The target was a flavodoxin-like domain-containing protein from Eubacteriales.

Target sequence: MIEKKILVAYFTASEGRVTERVAKNLAAAVSGDIFEIAAKDRYTKADINWVNPLSRCNKEKLGKKDVEIAGKLQNIQDYDLILIGFPVWYGGAPNIINTFLKGYDFSGKKIALFATSGGGGMGRSKEKLQSLLPNARIMGAKLFKIKAGSDEMRAWVEEMQ

Starting binder sequence: SSEKEYIEALIELFEEQLKYLEKMLKRIKSGGDEDDEEVKEEIKDMEEDIRKLKKPIEELKSR

A model of the two together, with the target as the first chain:
């Protein structure tokens, strides 16, 4: 069996860069390549303060604003499985993930989602994101704590293949 | 006005998130695993998220 090539693409915004730390551990665990889904205008601490009604994150969520990404991955067609990671915002994926999905042709690709959360779960992330990908299959979704070990990560990725 | 509509939409967004978290918290507590340390930590995180949602909702509604 030919081993499939794996990409770990992730968005991270907190000062602790929690999702980045999980994504790097995941990429190492499965020998995947890594790509940061970086906002062109990077998020500040104030931008992600959702308790402030005028924060950037609230305005973007309610305005359904596409968030521009810095840079473009040139070789996405090389990957068979694409793992997409994000912090959970408003019970789902931040709007920048929509920009990433719209920016490439994922036809025939397997996609799996991973997220970091304070406790709320993935919500409806899989269903909402699947609607943006009529020609690709989201195989599943997993919440990881920062302490998640390599064995757990490898087992999950094997299930997604 | 668009500002009033924005505030009302934000209240609805937060209330929907609150309802979702309360539903998930009820499921976890009813699962019988409340003594598991990972389950305890998840419950604590959810309870904190719920608390953080309630005050902004109350403040927005009082406007």

All structures and outcomes below were computed rather than measured, and real binding may differ.

## Variant 1

The F14V/Q17M/P56K form was predicted to grip the target far less tightly than the starting design, the initial reference. Binder Phe14, Gln17 and Pro56 had rested against target Trp50, Tyr90 and Val51, respectively. The variant could not be placed reliably; losing the aromatic ring beside Trp50 may have contributed.

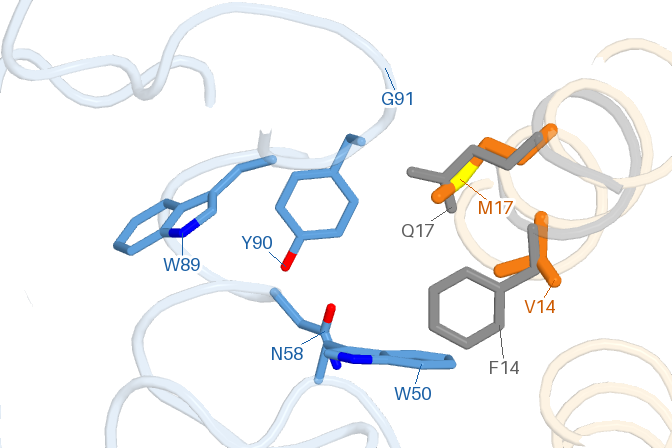
Q17M/F14V laid onto the reference pose near target Trp50 and Tyr90, with old side chains gray, new ones orange and target residues blue. These views use one predicted model apiece and draw its polar contacts as dashes; the text counts only contacts that most of the models share.

## Variant 2

In the model, L10G/L13Y performed far worse than the reference, with no dependable pose. The binder's first helix lost leucines that together had covered target Pro53, Asn58, Lys61, Leu62 and Tyr90. Glycine may have loosened the helix, or tyrosine may have fitted poorly.

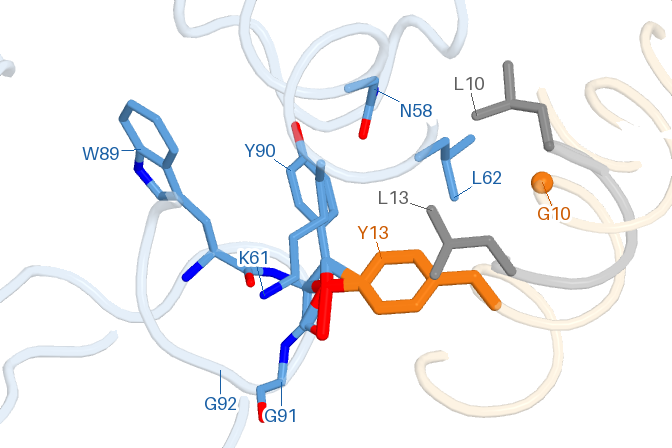
L13Y/L10G near target Asn58, Lys61, Leu62 and Tyr90.

## Variant 3

Our model estimated that L10A/D45N boosted binding, making this the reference. Binder Ala10 only grazed target Pro53 and Leu62, but binder Phe14 gained contact with target Val51 and Pro53, perhaps using the vacated space. Binder Asn45 hydrogen-bonded to the target's Gly118 backbone, while binder Glu42 took over the salt bridge to target Lys145.

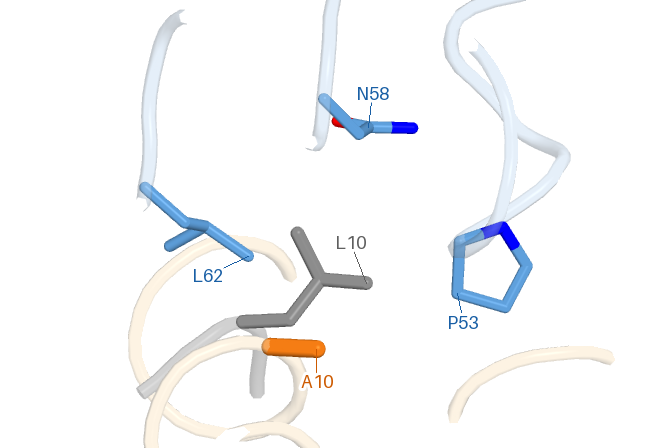
L10A near target Pro53, Asn58 and Leu62.

## Variant 4

The F14Y/K44R/P56V form was predicted to grip more tightly and became the reference. Binder Tyr14 kept a ring against target Pro53 and added hydrogen bonds to target Asn58 and the Trp50 backbone. Its hydroxyl was the likeliest source of the gain, since binder Arg44 made no lasting contact and Val56 only brushed the target.

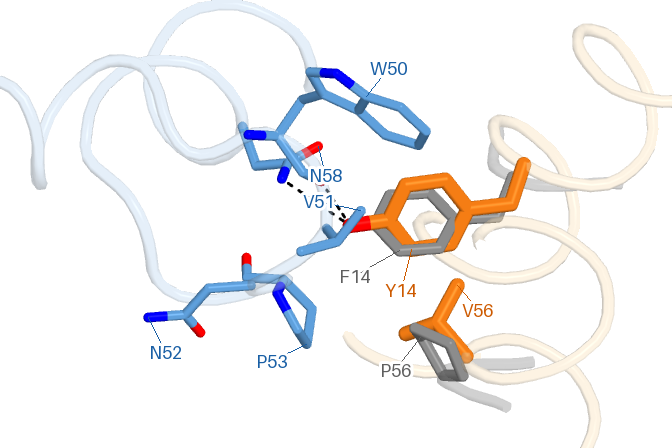
F14Y/P56V near target Trp50, Val51, Pro53 and Asn58.

## Variant 5

Y6Q/A9S/K52E fared far worse than the reference in the prediction, and its placement was uncertain. Binder Tyr6 had lain across target Pro53, Leu54, Lys59 and Leu62, with hydrogen bonds to the backbone. Losing this ring was a plausible cause, although the charge reversal beside target Trp50 and Val51 could also have mattered.

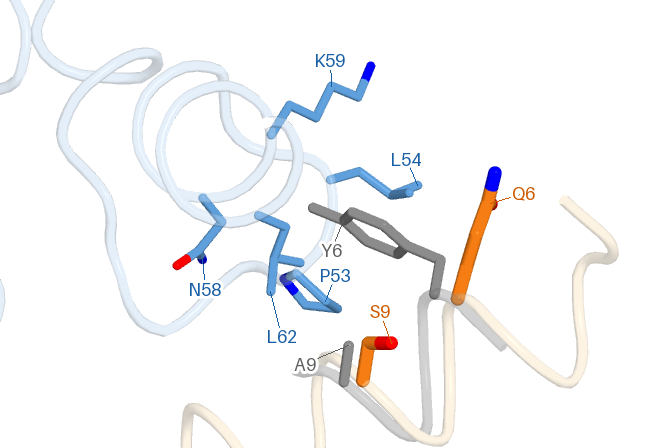
Y6Q/A9S near target Pro53, Leu54, Lys59 and Leu62.

## Variant 6

Our model estimated that A9W/L21Y/M24Y/N45S left binding about the same, so the reference stayed. Binder Trp9 and Tyr21 hardly reached the target despite their bulk. Binder Tyr24 extended methionine's contact with target Gly120 to Gly121, and binder Ser45 preserved the hydrogen bond to target Gly118.

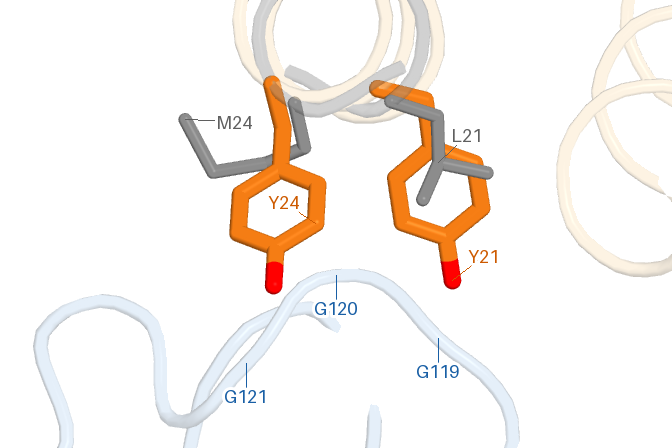
M24Y/L21Y near target Gly119, Gly120 and Gly121.

## Variant 7

The L21I/E42D/L60M form was predicted to grip about as tightly as the reference and was not kept. Binder Asp42 retained the salt bridge to target Lys145, binder Met60 still met target Pro53, and binder position 21 lost only a marginal contact. The chemistry was largely conserved.

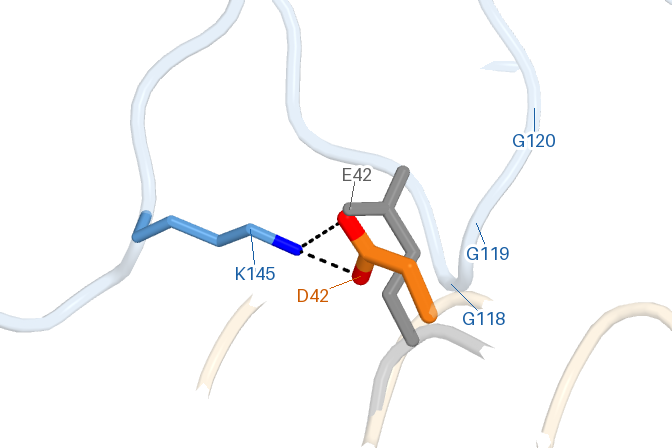
E42D near target Gly119 and Lys145.

## Variant 8

Computationally, L13F/Q17Y/M24S/R44K performed on par with the reference, which stood. Binder Phe13 matched leucine's contacts, and binder Tyr17 reached target Trp50 as well as Tyr90. Binder Tyr14 and position 24 lost contact with target Trp50 and Gly120, respectively, possibly offsetting that gain.

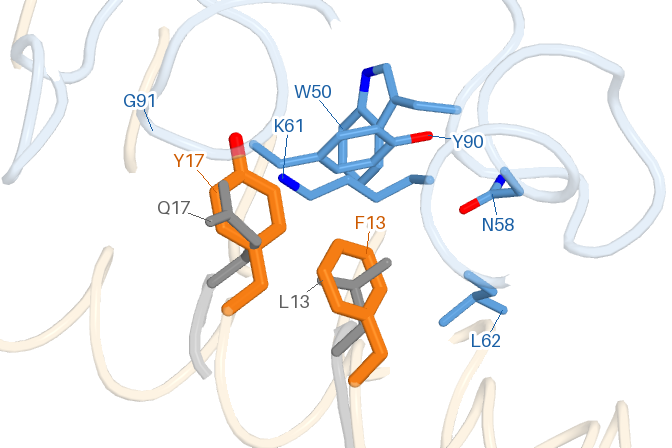
L13F/Q17Y near target Trp50, Lys61, Leu62 and Tyr90.

## Variant 9

Our model estimated that Y20Q/N45I/M46W/K52L greatly diminished binding, leaving no credible pose. Binder Tyr20, Asn45 and Met46 had all engaged the target's glycine-rich loop, the first two through hydrogen bonds. Disturbing them together probably spoiled the fit to this exposed backbone.

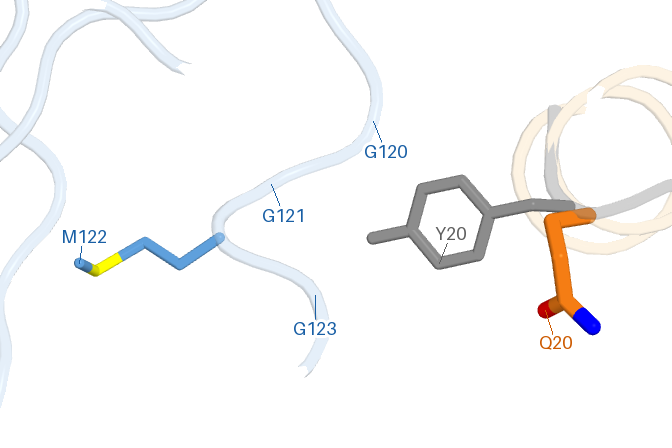
Y20Q laid onto the reference pose near target Gly120, Gly121 and Gly123.

## Variant 10

The L13F/Q17N/D49N form was predicted to grip less tightly. Binder Phe13 and Asn17 kept their predecessors' partners. Binder Asn49 gained a hydrogen bond to target Gly118, but binder Asn45 lost its own, and binder Met24 and Glu42 lost packing against that loop. Since L13F had appeared in a neutral variant, the new asparagines were likelier causes.

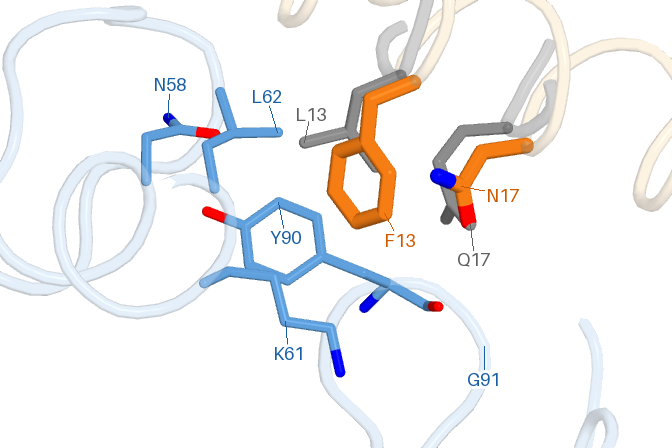
L13F/Q17N near target Lys61, Leu62 and Tyr90.

## Variant 11

Q17R/L21A/K52F performed far worse than the reference in the model and yielded no trustworthy complex. Binder position 21 had been peripheral, whereas Gln17 had adjoined target Tyr90 and Lys52 had touched target Trp50 and Val51. Charged arginine or rigid phenylalanine may have fitted these sites badly.

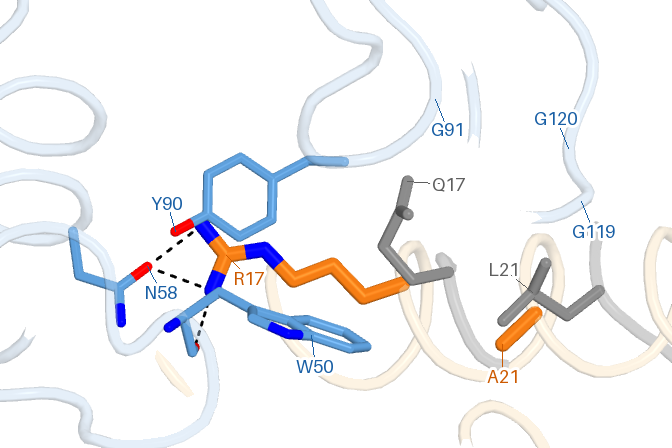
Q17R/L21A near target Trp50, Tyr90 and Gly120.

## Variant 12

Our model estimated that A10S/L53P sharply diminished binding, and no pose was convincing. Binder Ala10 had made only light contact, while Leu53 had leaned against target Trp50. Proline, unable to donate a backbone hydrogen bond, probably distorted the binder's second helix.

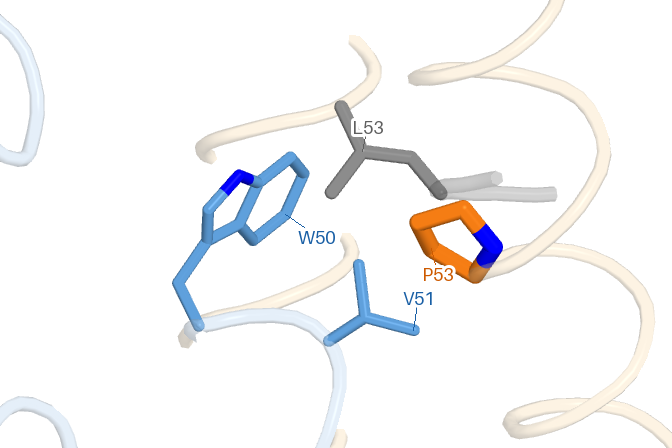
L53P near target Trp50 and Val51.

## Variant 13

The Q17L/M24S/I28L/E42M form was predicted to grip more tightly and became the reference. Binder Leu17 spanned target Trp50 and Tyr90, offering both rings a nonpolar surface. Binder Met42 gave up the salt bridge to target Lys145 and lay along Gly118 and Gly119, while binder Ser24 and Leu28 skimmed the same loop. No single change could be credited.

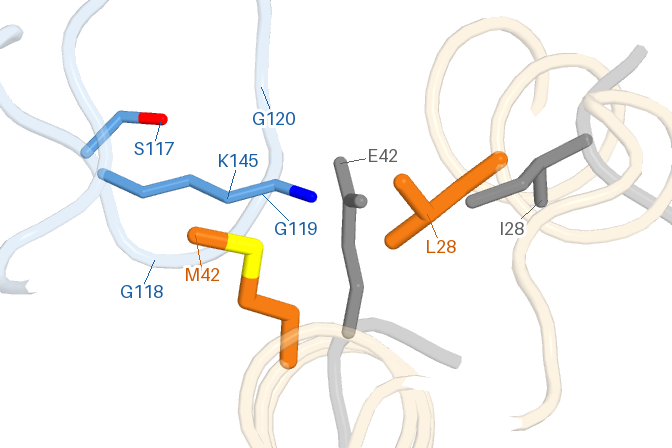
E42M/I28L near target Gly118, Gly119 and Lys145.

## Variant 14

In the prediction, Y6D/A9I/L28A/M42D performed far worse than the reference. Binder Asp6 lost tyrosine's hold on target Pro53 and Leu62, although binder Ile9 met Leu62, and binder Ala28 lost a slight contact. Binder Asp42 paired with target Lys145, but binder Asp33 and Asp36 lost their bridges to it. Aspartate had been tolerated at position 42 before, suggesting that Y6D mattered more.

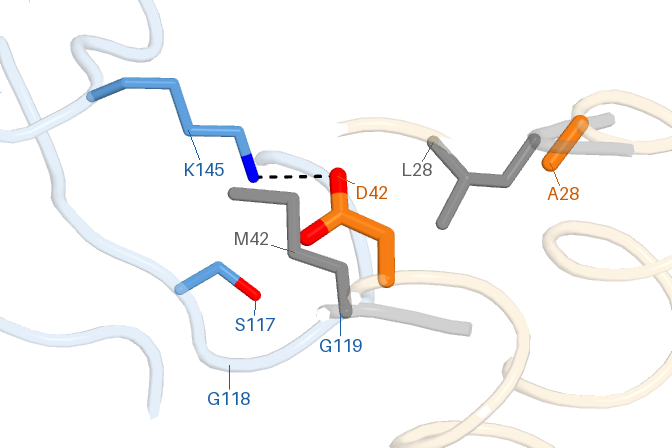
M42D/L28A near target Gly118, Gly119 and Lys145.

## Variant 15

Our model estimated that D49Y/V56F greatly diminished binding, with no well-defined pose. Binder Asp49 had sat against target Trp50, and Val56 had grazed target Val51 and Pro53. The added rings may have crowded this protruding loop.

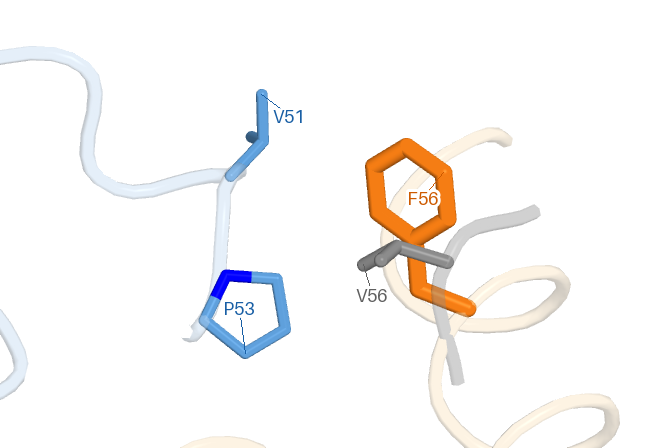
V56F near target Val51 and Pro53.

## Variant 16

The D36E/V39T/K52L/L53A form was predicted to grip more tightly and became the reference. Binder Thr39 added a hydrogen bond to target Lys145, and binder Glu36 bridged to Lys145 but no longer to Lys147. Binder Leu52 and Ala53 kept contact with target Val51 and Trp50, respectively. The smaller alanine may have let binder Tyr14 regain contact with Trp50.

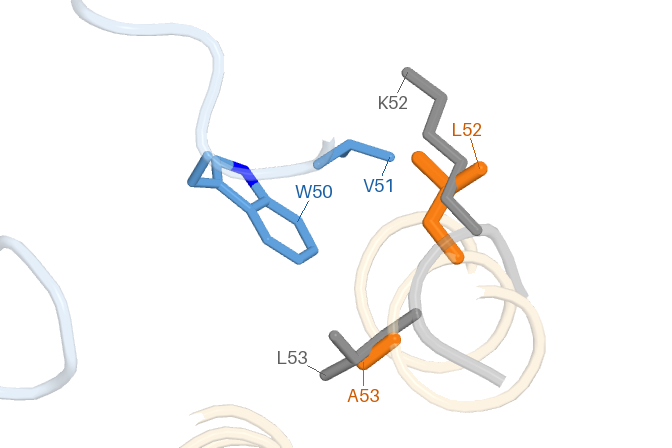
K52L/L53A near target Trp50 and Val51.

## Variant 17

L13I/Y14Q/M42Q/A53I performed far worse than the reference in the model. Binder Gln14 kept hydrogen bonds to target Trp50 and Asn58 but lost the ring's packing against Trp50 and Pro53, suggesting that polar contacts alone were insufficient. Binder Ile53 shifted from target Trp50 to Val51, binder Gln42 lost contact with target Lys145, and binder Ile13 retained leucine's partners.

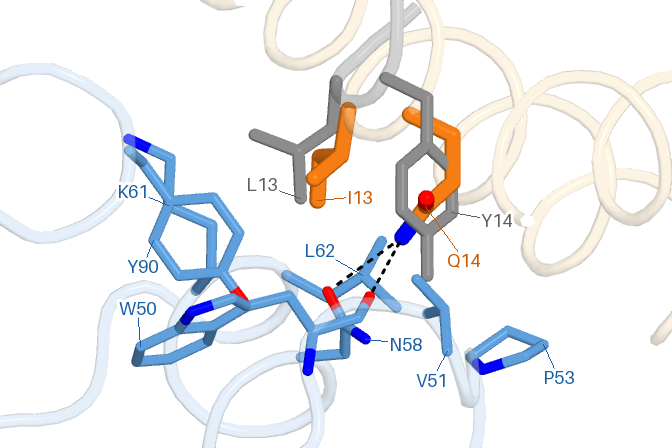
Y14Q/L13I near target Trp50, Pro53, Asn58 and Tyr90.

## Overall design and target preferences

Variant 16, which also carried the changes from variants 3, 4 and 13, was the best design. It had a confidently modelled interface and was predicted to bind far better than the starting design.

Final binder sequence: SSEKEYIEAAIELYEELLKYLEKSLKRLKSGGDEDEEETKEMIRNMEEDIRLAKKVIEELKSR

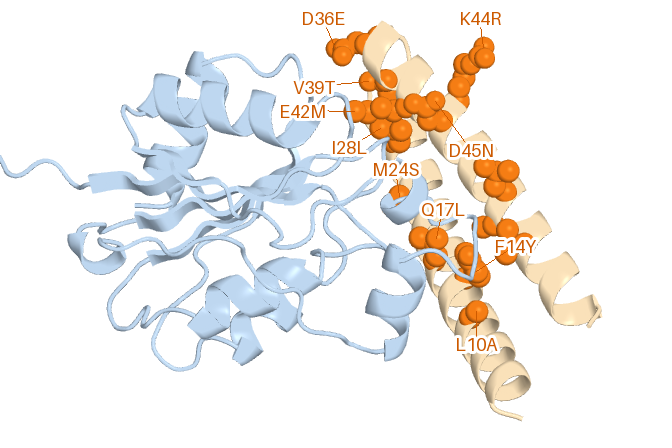
The final complex, with the target pale blue, the binder pale orange and side chains that differ from the start as orange spheres.

Because changes came in groups, preferences at single positions remained inferences. The predictions favored binder tyrosines at positions 6 and 14, combining ring packing with hydrogen bonds around target Pro53, and at position 20, against the glycine-rich loop. They favored binder leucines at 13 and 17 beside target Tyr90, alanines at 10 and 53, and modest nonpolar side chains at 52 and 56 beside target Val51. Binder methionines at 42 and 46 suited the flat glycine backbone, while acids at 33 and 36 and threonine at 39 complemented target Lys145. Extra bulk at binder positions 9 and 21 brought no evident benefit.

The predictions argued against removing the rings at binder positions 6, 14 or 20, putting glycine or proline within the contact helices, and adding large aromatics to the second helix where it faced target Trp50 and Val51.